# Reading a nanobody interface with a YtkA-like domain

The starting design is a 113-residue nanobody that sits across the strands of a YtkA-like domain-containing protein from Mucilaginibacter, touching it with CDR2, CDR3 and part of the framework. All structures and effects described here are predicted by models, and none has been checked at the bench.

Target sequence: MKKLLFLLLALVAVGAKAQGLKGTIDLKDSVINRSIPFEVAAGAKNLKYAVRADLTNGEATLTFTDPKGKKAGGFTLSSKTKGGGSERSKVESSESTSTPVAGTWNLAIKTEKATGRITYDIEVIKP

Starting nanobody: QVQLQESGGGLVQPGGSLRLSCAASGTTLGLRAMGWYRQAPGKERELVASIAGRSGPYYAESVEGRFTISRDNVKNTLYLQMNSLKPEDTAMYYCRDQSTFSWGQGTQVTVSS

A model of the two together, with the target as the first chain:
């Protein structure tokens, strides 16, 4: 009884300290328009987000907005195949914000005939 | 239309350093996705380093720890600091706006003893 309760408390305590959203989007001549909302609770200590985008063809636009609709990050990539090779576009972008605005943040991902991979890792650090 | 002009290439001995510049006009660099590419004779153009947003530059494995990409939005200029240069770094180096297909004309880097 006490061992089982102790294990449950340990698991809950670990899970309660961090809140995250991760994803990988594989693109194969893809057109997507995805909105990924992410909630930031009042009193959050830090908001970290990392995005990696690697395109061999097409376009991708990523936009990260805060709860007030203000752009907090983002970029556009374009790549195309030319001749016997491709003009690969690859970026890695990360940001860390202390005492982030509470509410719904949004990562918008739009692609146009894109081939490649987008990964994102959004993490809220609580007190 | 963004116009890009590279400079700072040259002949350097192995182990030496060069700083490449890419002056932009027609728009501000801001937080745009920008990259440095290189093309050695007979090879495809390859991405060497890129920067987007405020932090977290990307580097190709072959140059990690030796090259540093940066930008100065006051001068509207992208930089590539190249340290510990090797003969394998010999190439034409190009600046590119990754959000469009705008390229510079390139600047030659030759690493030879």

Residues are numbered sequentially along each chain, without an antibody numbering scheme. In the binder's CDR2, S50 hydrogen-bonds to the backbone of target K90, A52 rests against target F75 and V91, and Y58 lies along target K90, V91 and E92. Binder R54 forms a salt bridge with target E95, while binder S55 bonds to the backbone of target S94.

In CDR3, R96 hydrogen-bonds to target S78 and S89, Q98 sits against target L77 and S89, S99 touches target T76, and F101 covers target S78 through K80. Framework residues Y37, L47 and W103 meet target R88, K90 and E87, respectively. Each mutant below carries an edit to the binder and is compared with the baseline, the best design up to that point.

## The CDR2 and CDR3 loops

The G56S mutant is expected to be a much weaker binder than the starting design. G56, in CDR2, only grazes target E92, S93 and S94, and with serine there the nanobody can no longer be placed reliably. So little contact does not explain the loss, but glycine can matter by allowing a tight turn or a close approach.

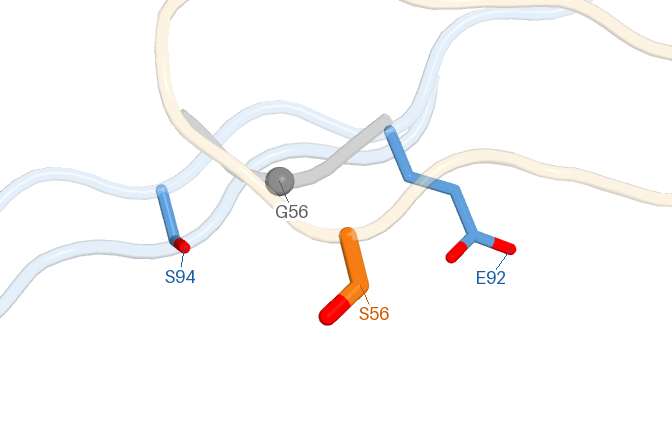
G56S near target E92 and S94, with the old side chain in gray, the new one in orange and target residues in blue. Only one of the repeated predictions is pictured each time, with dashes for its possible hydrogen bonds; the text follows the consensus of the predictions, so the two can differ.

With S50L, computed binding goes down sharply. The CDR2 serine hydrogen-bonds to the backbone of target K90, whereas the mutant has no dependable bound structure. Leucine has no hydroxyl and is considerably larger, so it may both remove the bond and crowd the strand.

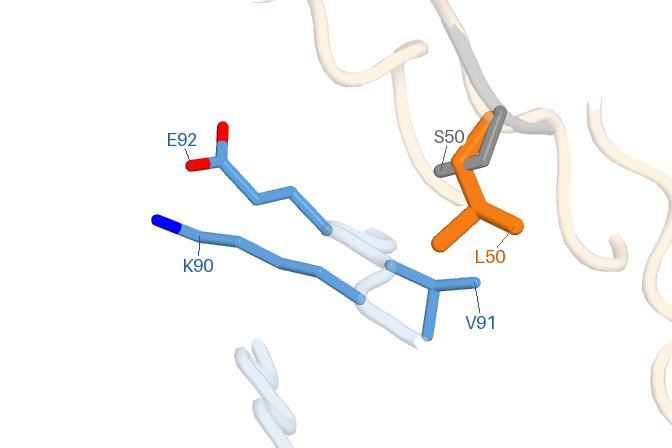
S50L laid onto the baseline pose, beside target K90, V91 and E92.

G56L is predicted to destabilize the complex severely. The light touch of glycine on target E92 through S94 gives way to an uncertain placement of the whole binder. A bulky hydrophobic residue fares poorly just as a small polar one does, which suggests a problem of space or loop shape.

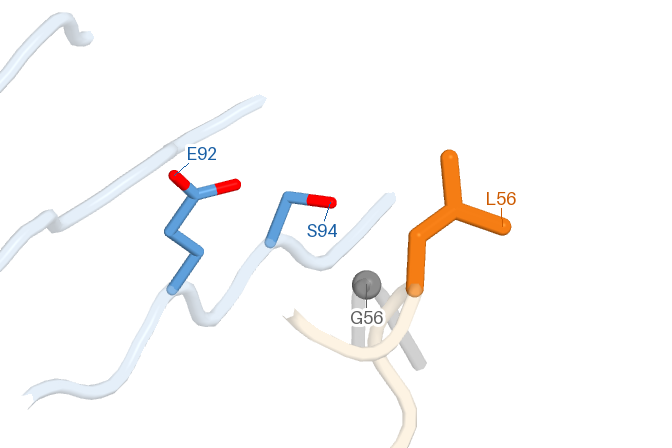
G56L with target E92 and S94.

The F101W mutant is expected to be a weaker binder. In CDR3, phenylalanine lies over target S78, S79 and K80, where a strand runs into a loop. Tryptophan preserves aromatic character but yields no convincing arrangement, perhaps because its double ring is too large for this surface.

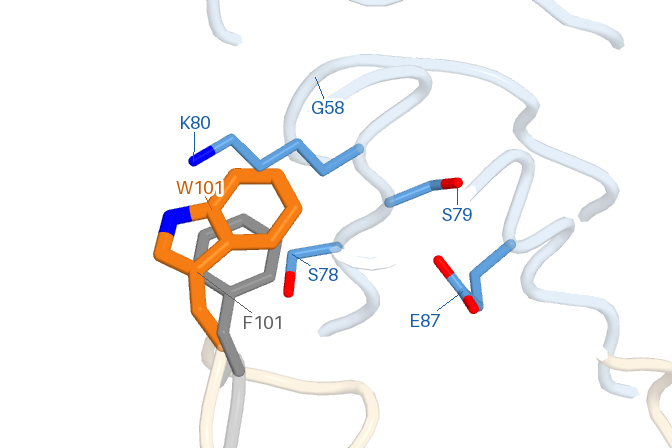
F101W among target G58, S78, S79, K80 and E87.

Computed binding falls steeply for G56A. Alanine adds only a methyl group beside target E92 and S94, yet the binding mode becomes unclear. Taken with serine and leucine, this points to a need for glycine itself, possibly for backbone angles that other residues adopt with difficulty.

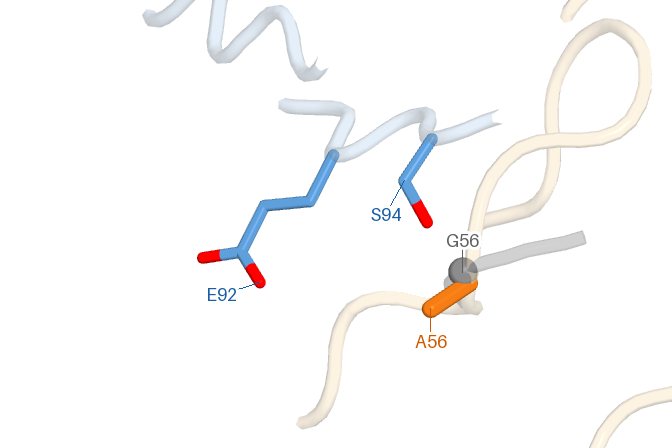
G56A superimposed on the baseline pose, near target E92 and S94.

S99N is predicted to destabilize the complex greatly. This CDR3 serine rests on target T76 and uses its backbone to hydrogen-bond with target S78. The mutant's contacts cannot be assigned with confidence, though the longer amide side chain may fit badly where the chains run so close.

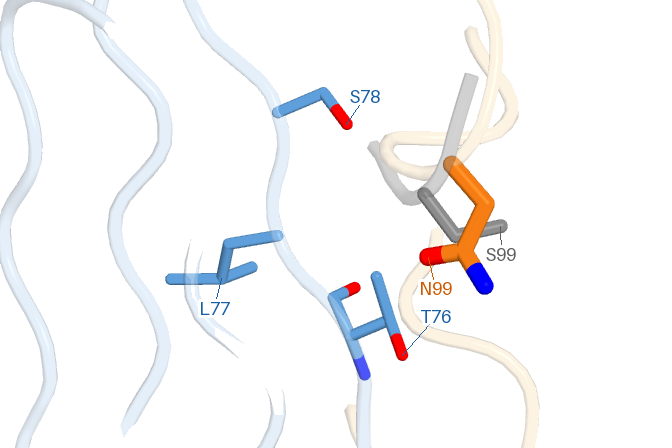
S99N overlaid on the baseline pose, with target T76, L77 and S78.

## CDR2 against the strand face

Y58S makes for a far weaker binder in the prediction. The tyrosine ring spreads across target K90, V91 and E92, and without it no trustworthy pose emerges. Serine retains a hydroxyl, so the missing ingredient is probably the broad ring, which can lie against the carbon portions of even charged side chains.

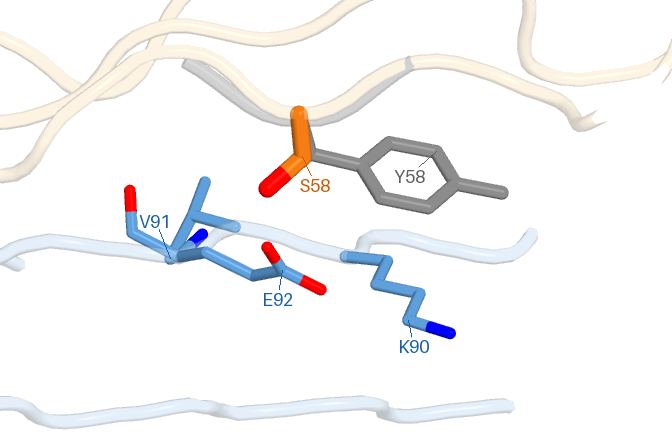
Y58S placed on the baseline pose, opposite target K90, V91 and E92.

For A52E, computed binding drops a long way. Alanine tucks against target F75 and V91 while its backbone bonds to target S93. The glutamate mutant finds no settled position, plausibly because a long, charged side chain is costly to bury in a snug hydrophobic spot.

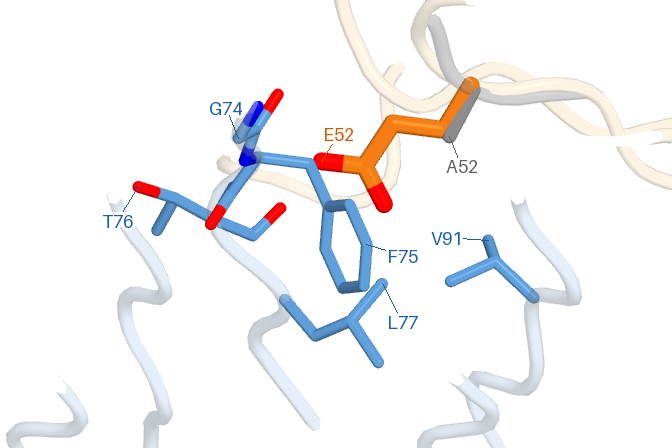
A52E laid onto the baseline pose, among target G74, F75, T76, L77 and V91.

The Y58Q mutant is predicted to form a much less stable complex. No well-defined interface replaces the one in which tyrosine covers target K90 through E92. Glutamine reaches farther than serine, but length apparently cannot substitute for a flat, rigid surface. The starting design remains the baseline.

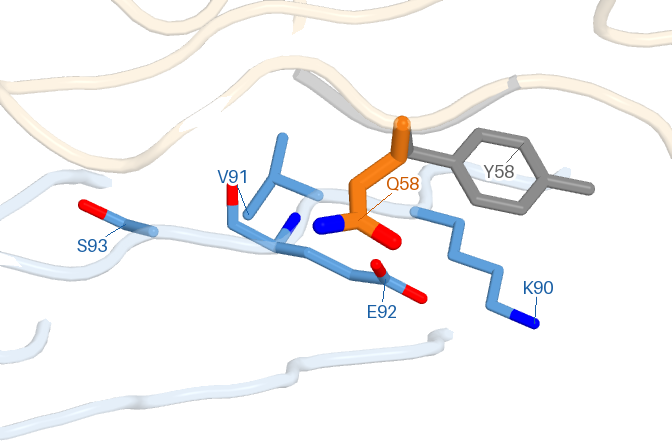
Y58Q superimposed on the baseline pose, along target K90 through S93.

## The hydrophobic patch and its surroundings

Q98M is predicted to stabilize the complex. Glutamine at this CDR3 position contacts target L77 and S89 and hydrogen-bonds to the backbone of target K90. Methionine gives up that bond, keeps the packing and extends it to target V91, while the main-chain bond with target S78 survives. A flexible nonpolar chain seems to suit the space between leucine and valine well enough to repay the lost bond. Q98M joins the baseline.

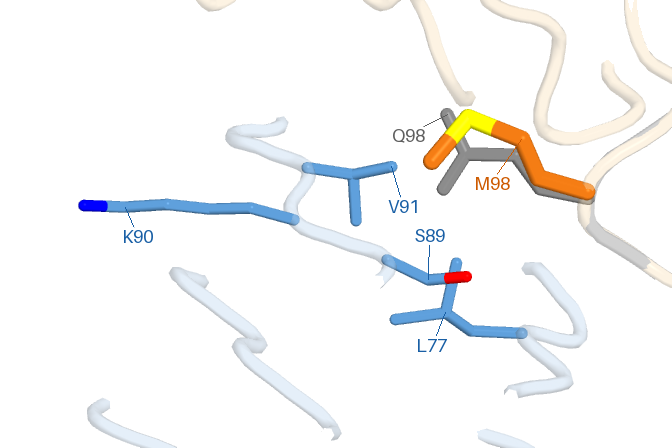
Q98M with target L77, S89, K90 and V91.

On this new baseline, S99T lowers computed binding. Threonine still touches target T76, but the bond from the binder's backbone to target S78 disappears. Its extra methyl group may nudge the loop out of position, consistent with the larger asparagine also being disfavored here.

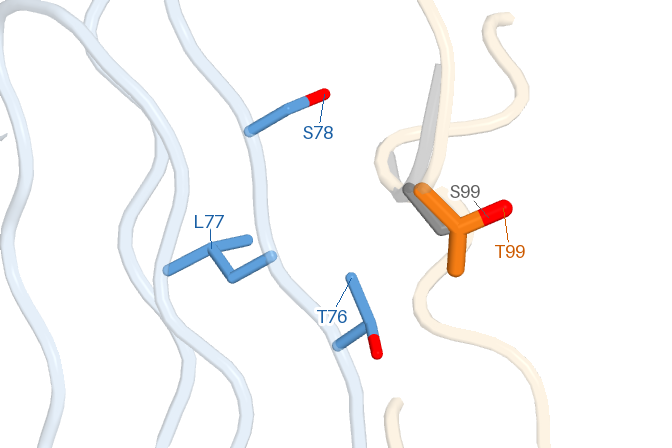
S99T beside target T76, L77 and S78.

The G53A mutant is expected to bind far more weakly. G53 in CDR2 makes only glancing contact with target G74, S93 and E95, and the alanine version cannot be positioned with any certainty. As with binder G56, the sparse contacts offer little explanation, and loop geometry or tight clearance is the likely constraint.

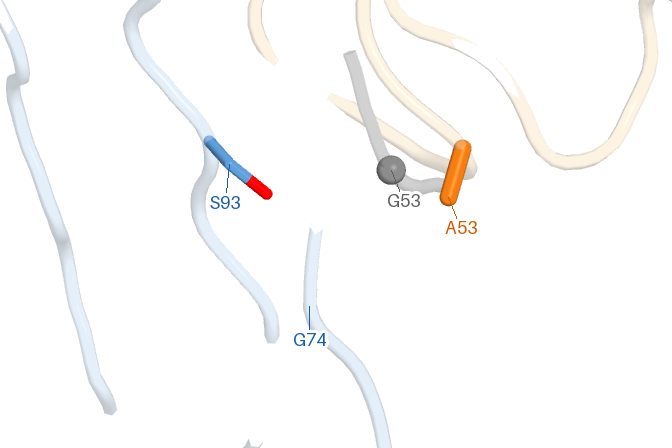
G53A near target G74 and S93.

With Y58R, computed binding goes down heavily. Arginine might seem a natural partner for target E92, but the tyrosine's packing on target K90 through E92 is exchanged for an unresolved pose. Repulsion from target K90 could contribute, although loss of the aromatic ring is the simpler reading, since it also covers serine and glutamine.

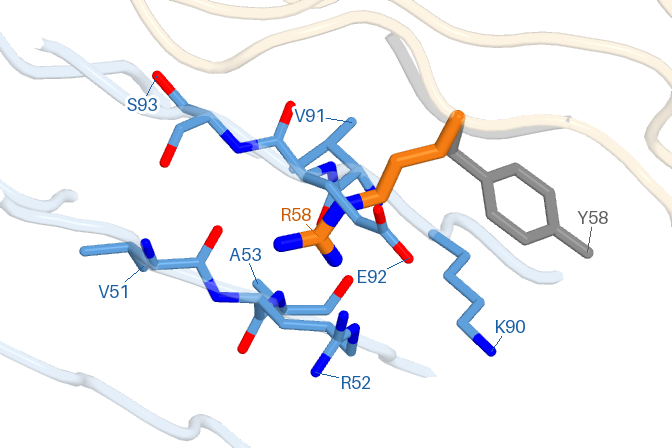
Y58R overlaid on the baseline pose, with target V51 through A53 and K90 through S93.

A52N is predicted to be strongly destabilizing. Where alanine fits against target F75 and V91, asparagine leaves the binder without a reliable orientation. Because asparagine is neutral, charge alone is unlikely to account for the earlier glutamate result. Both replacements are larger and more polar than alanine, and these mutants do not separate the two properties.

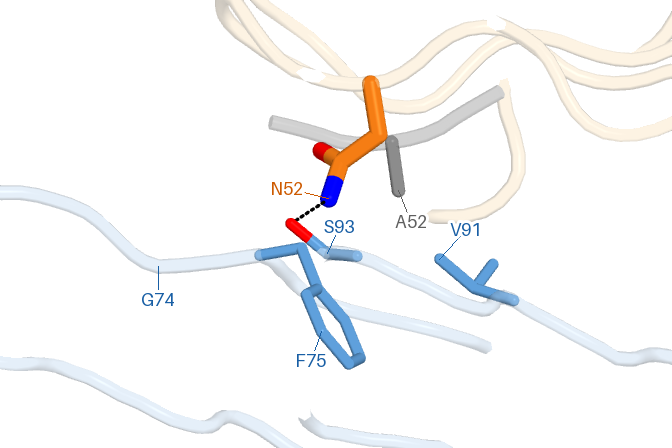
A52N among target G74, F75, V91 and S93.

## CDR3 at the target loop and flanking strands

The F101H mutant is expected to be a stronger binder. Histidine keeps phenylalanine's contacts with target S78, S79 and K80, adds packing against target E87, and hydrogen-bonds to target S78 and E87. A compact ring with polar nitrogens appears to match this polar surface better than phenylalanine or the bulkier tryptophan.

The effects spread beyond the edited residue. Binder R96 gains packing and a salt bridge with target E87, while binder R54 loses a hydrogen bond to the backbone of target A72. Binder S99 also loses its backbone bond to target S78, so that bond is evidently dispensable here and may not fully explain S99T. The baseline becomes Q98M+F101H.

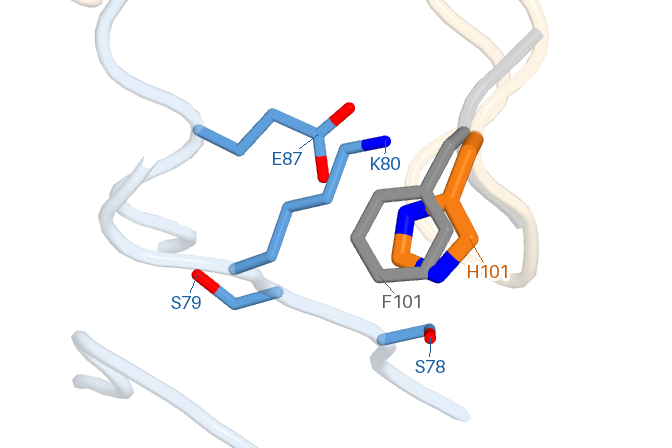
F101H with target S78, S79, K80 and E87.

R96D sends computed binding far down. Arginine pairs with target E87 and hydrogen-bonds to target S89 and the backbones of target S78 and E87, whereas aspartate holds no lasting contact. Binder H101 also loses its packing on target S78 and K80, and its bond to S78 moves to that residue's backbone. New contacts from binder Y37 and S55 do not compensate. Aspartate is probably too short to span the site, and its charge may repel target E87.

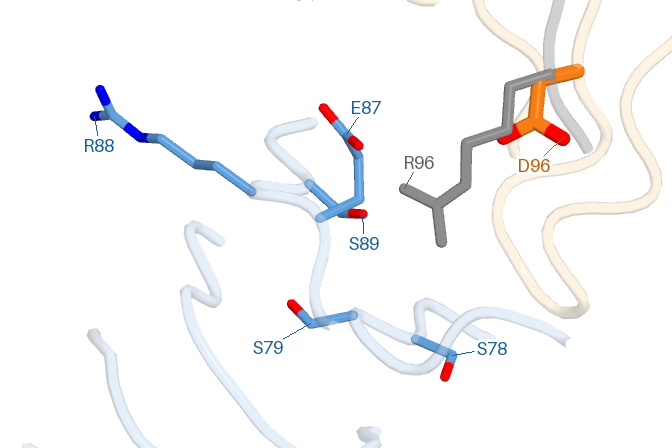
R96D facing target S78, S79, E87, R88 and S89.

M98Q leaves computed binding essentially unchanged. Restoring glutamine recovers the hydrogen bond to the backbone of target K90 and sacrifices packing on target L77 and V91, with the contacts to target S78 and S89 retained. With binder H101 present, the exchange seems roughly even, a reminder that an edit's benefit can depend on its neighbors. The baseline keeps methionine.

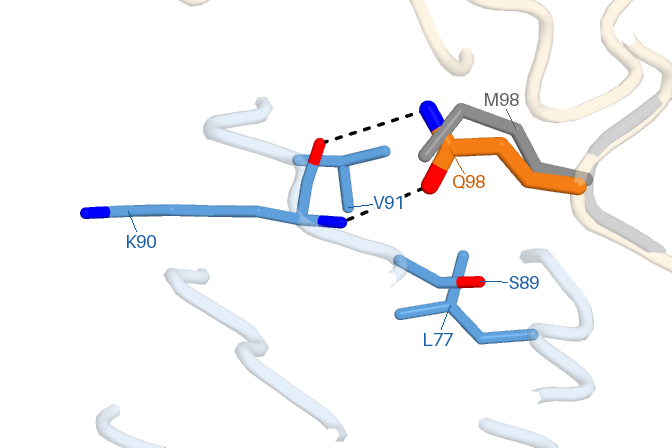
M98Q beside target L77, S89, K90 and V91.

The M98T mutant is predicted to destabilize the complex by a wide margin. Methionine reaches target L77, S89 and V91, while threonine produces no credible bound arrangement. Methionine and glutamine are both long and unbranched near the backbone, so the short, beta-branched threonine may lack reach or disturb the main-chain pairing with target S78.

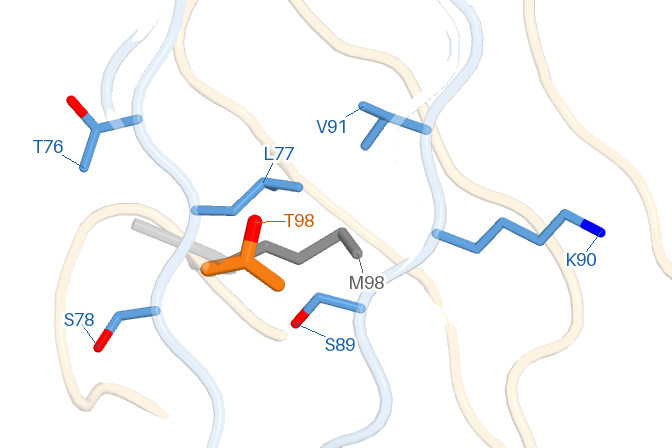
M98T laid onto the baseline pose, with target T76 through S78 and S89 through V91.

## The interface as a whole

The best design is Q98M+F101H. It is expected to be a much stronger binder than the starting nanobody, and its interface is modelled with moderate confidence.

Final nanobody: QVQLQESGGGLVQPGGSLRLSCAASGTTLGLRAMGWYRQAPGKERELVASIAGRSGPYYAESVEGRFTISRDNVKNTLYLQMNSLKPEDTAMYYCRDMSTHSWGQGTQVTVSS

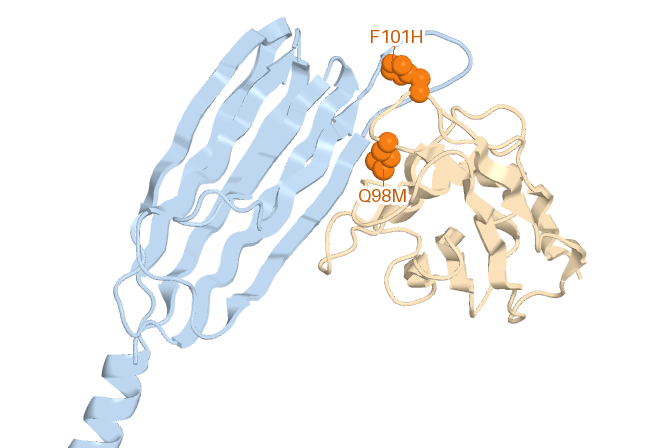
The final complex, with the target in pale blue, the binder in pale orange and the side chains of Q98M+F101H as orange spheres.

In CDR2, the predictions favor a close fit of small residues alongside an aromatic ring: serine at 50 for the backbone of target K90, alanine at 52 against target F75 and V91, glycines at 53 and 56, and tyrosine at 58 over target K90 through E92. Binder R54, S55 and the framework also contribute contacts, but their preferences are untested.

In CDR3, they favor arginine at 96 to pair with target E87, a long flexible side chain such as methionine or glutamine at 98, a small serine at 99, and a compact hydrogen-bonding ring, histidine, at 101. The changes they discourage in the binder are added bulk at 50, 52, 53, 56 or 99, removal of the ring at 58, a short acidic residue at 96, a short branched one at 98, and an oversized ring at 101.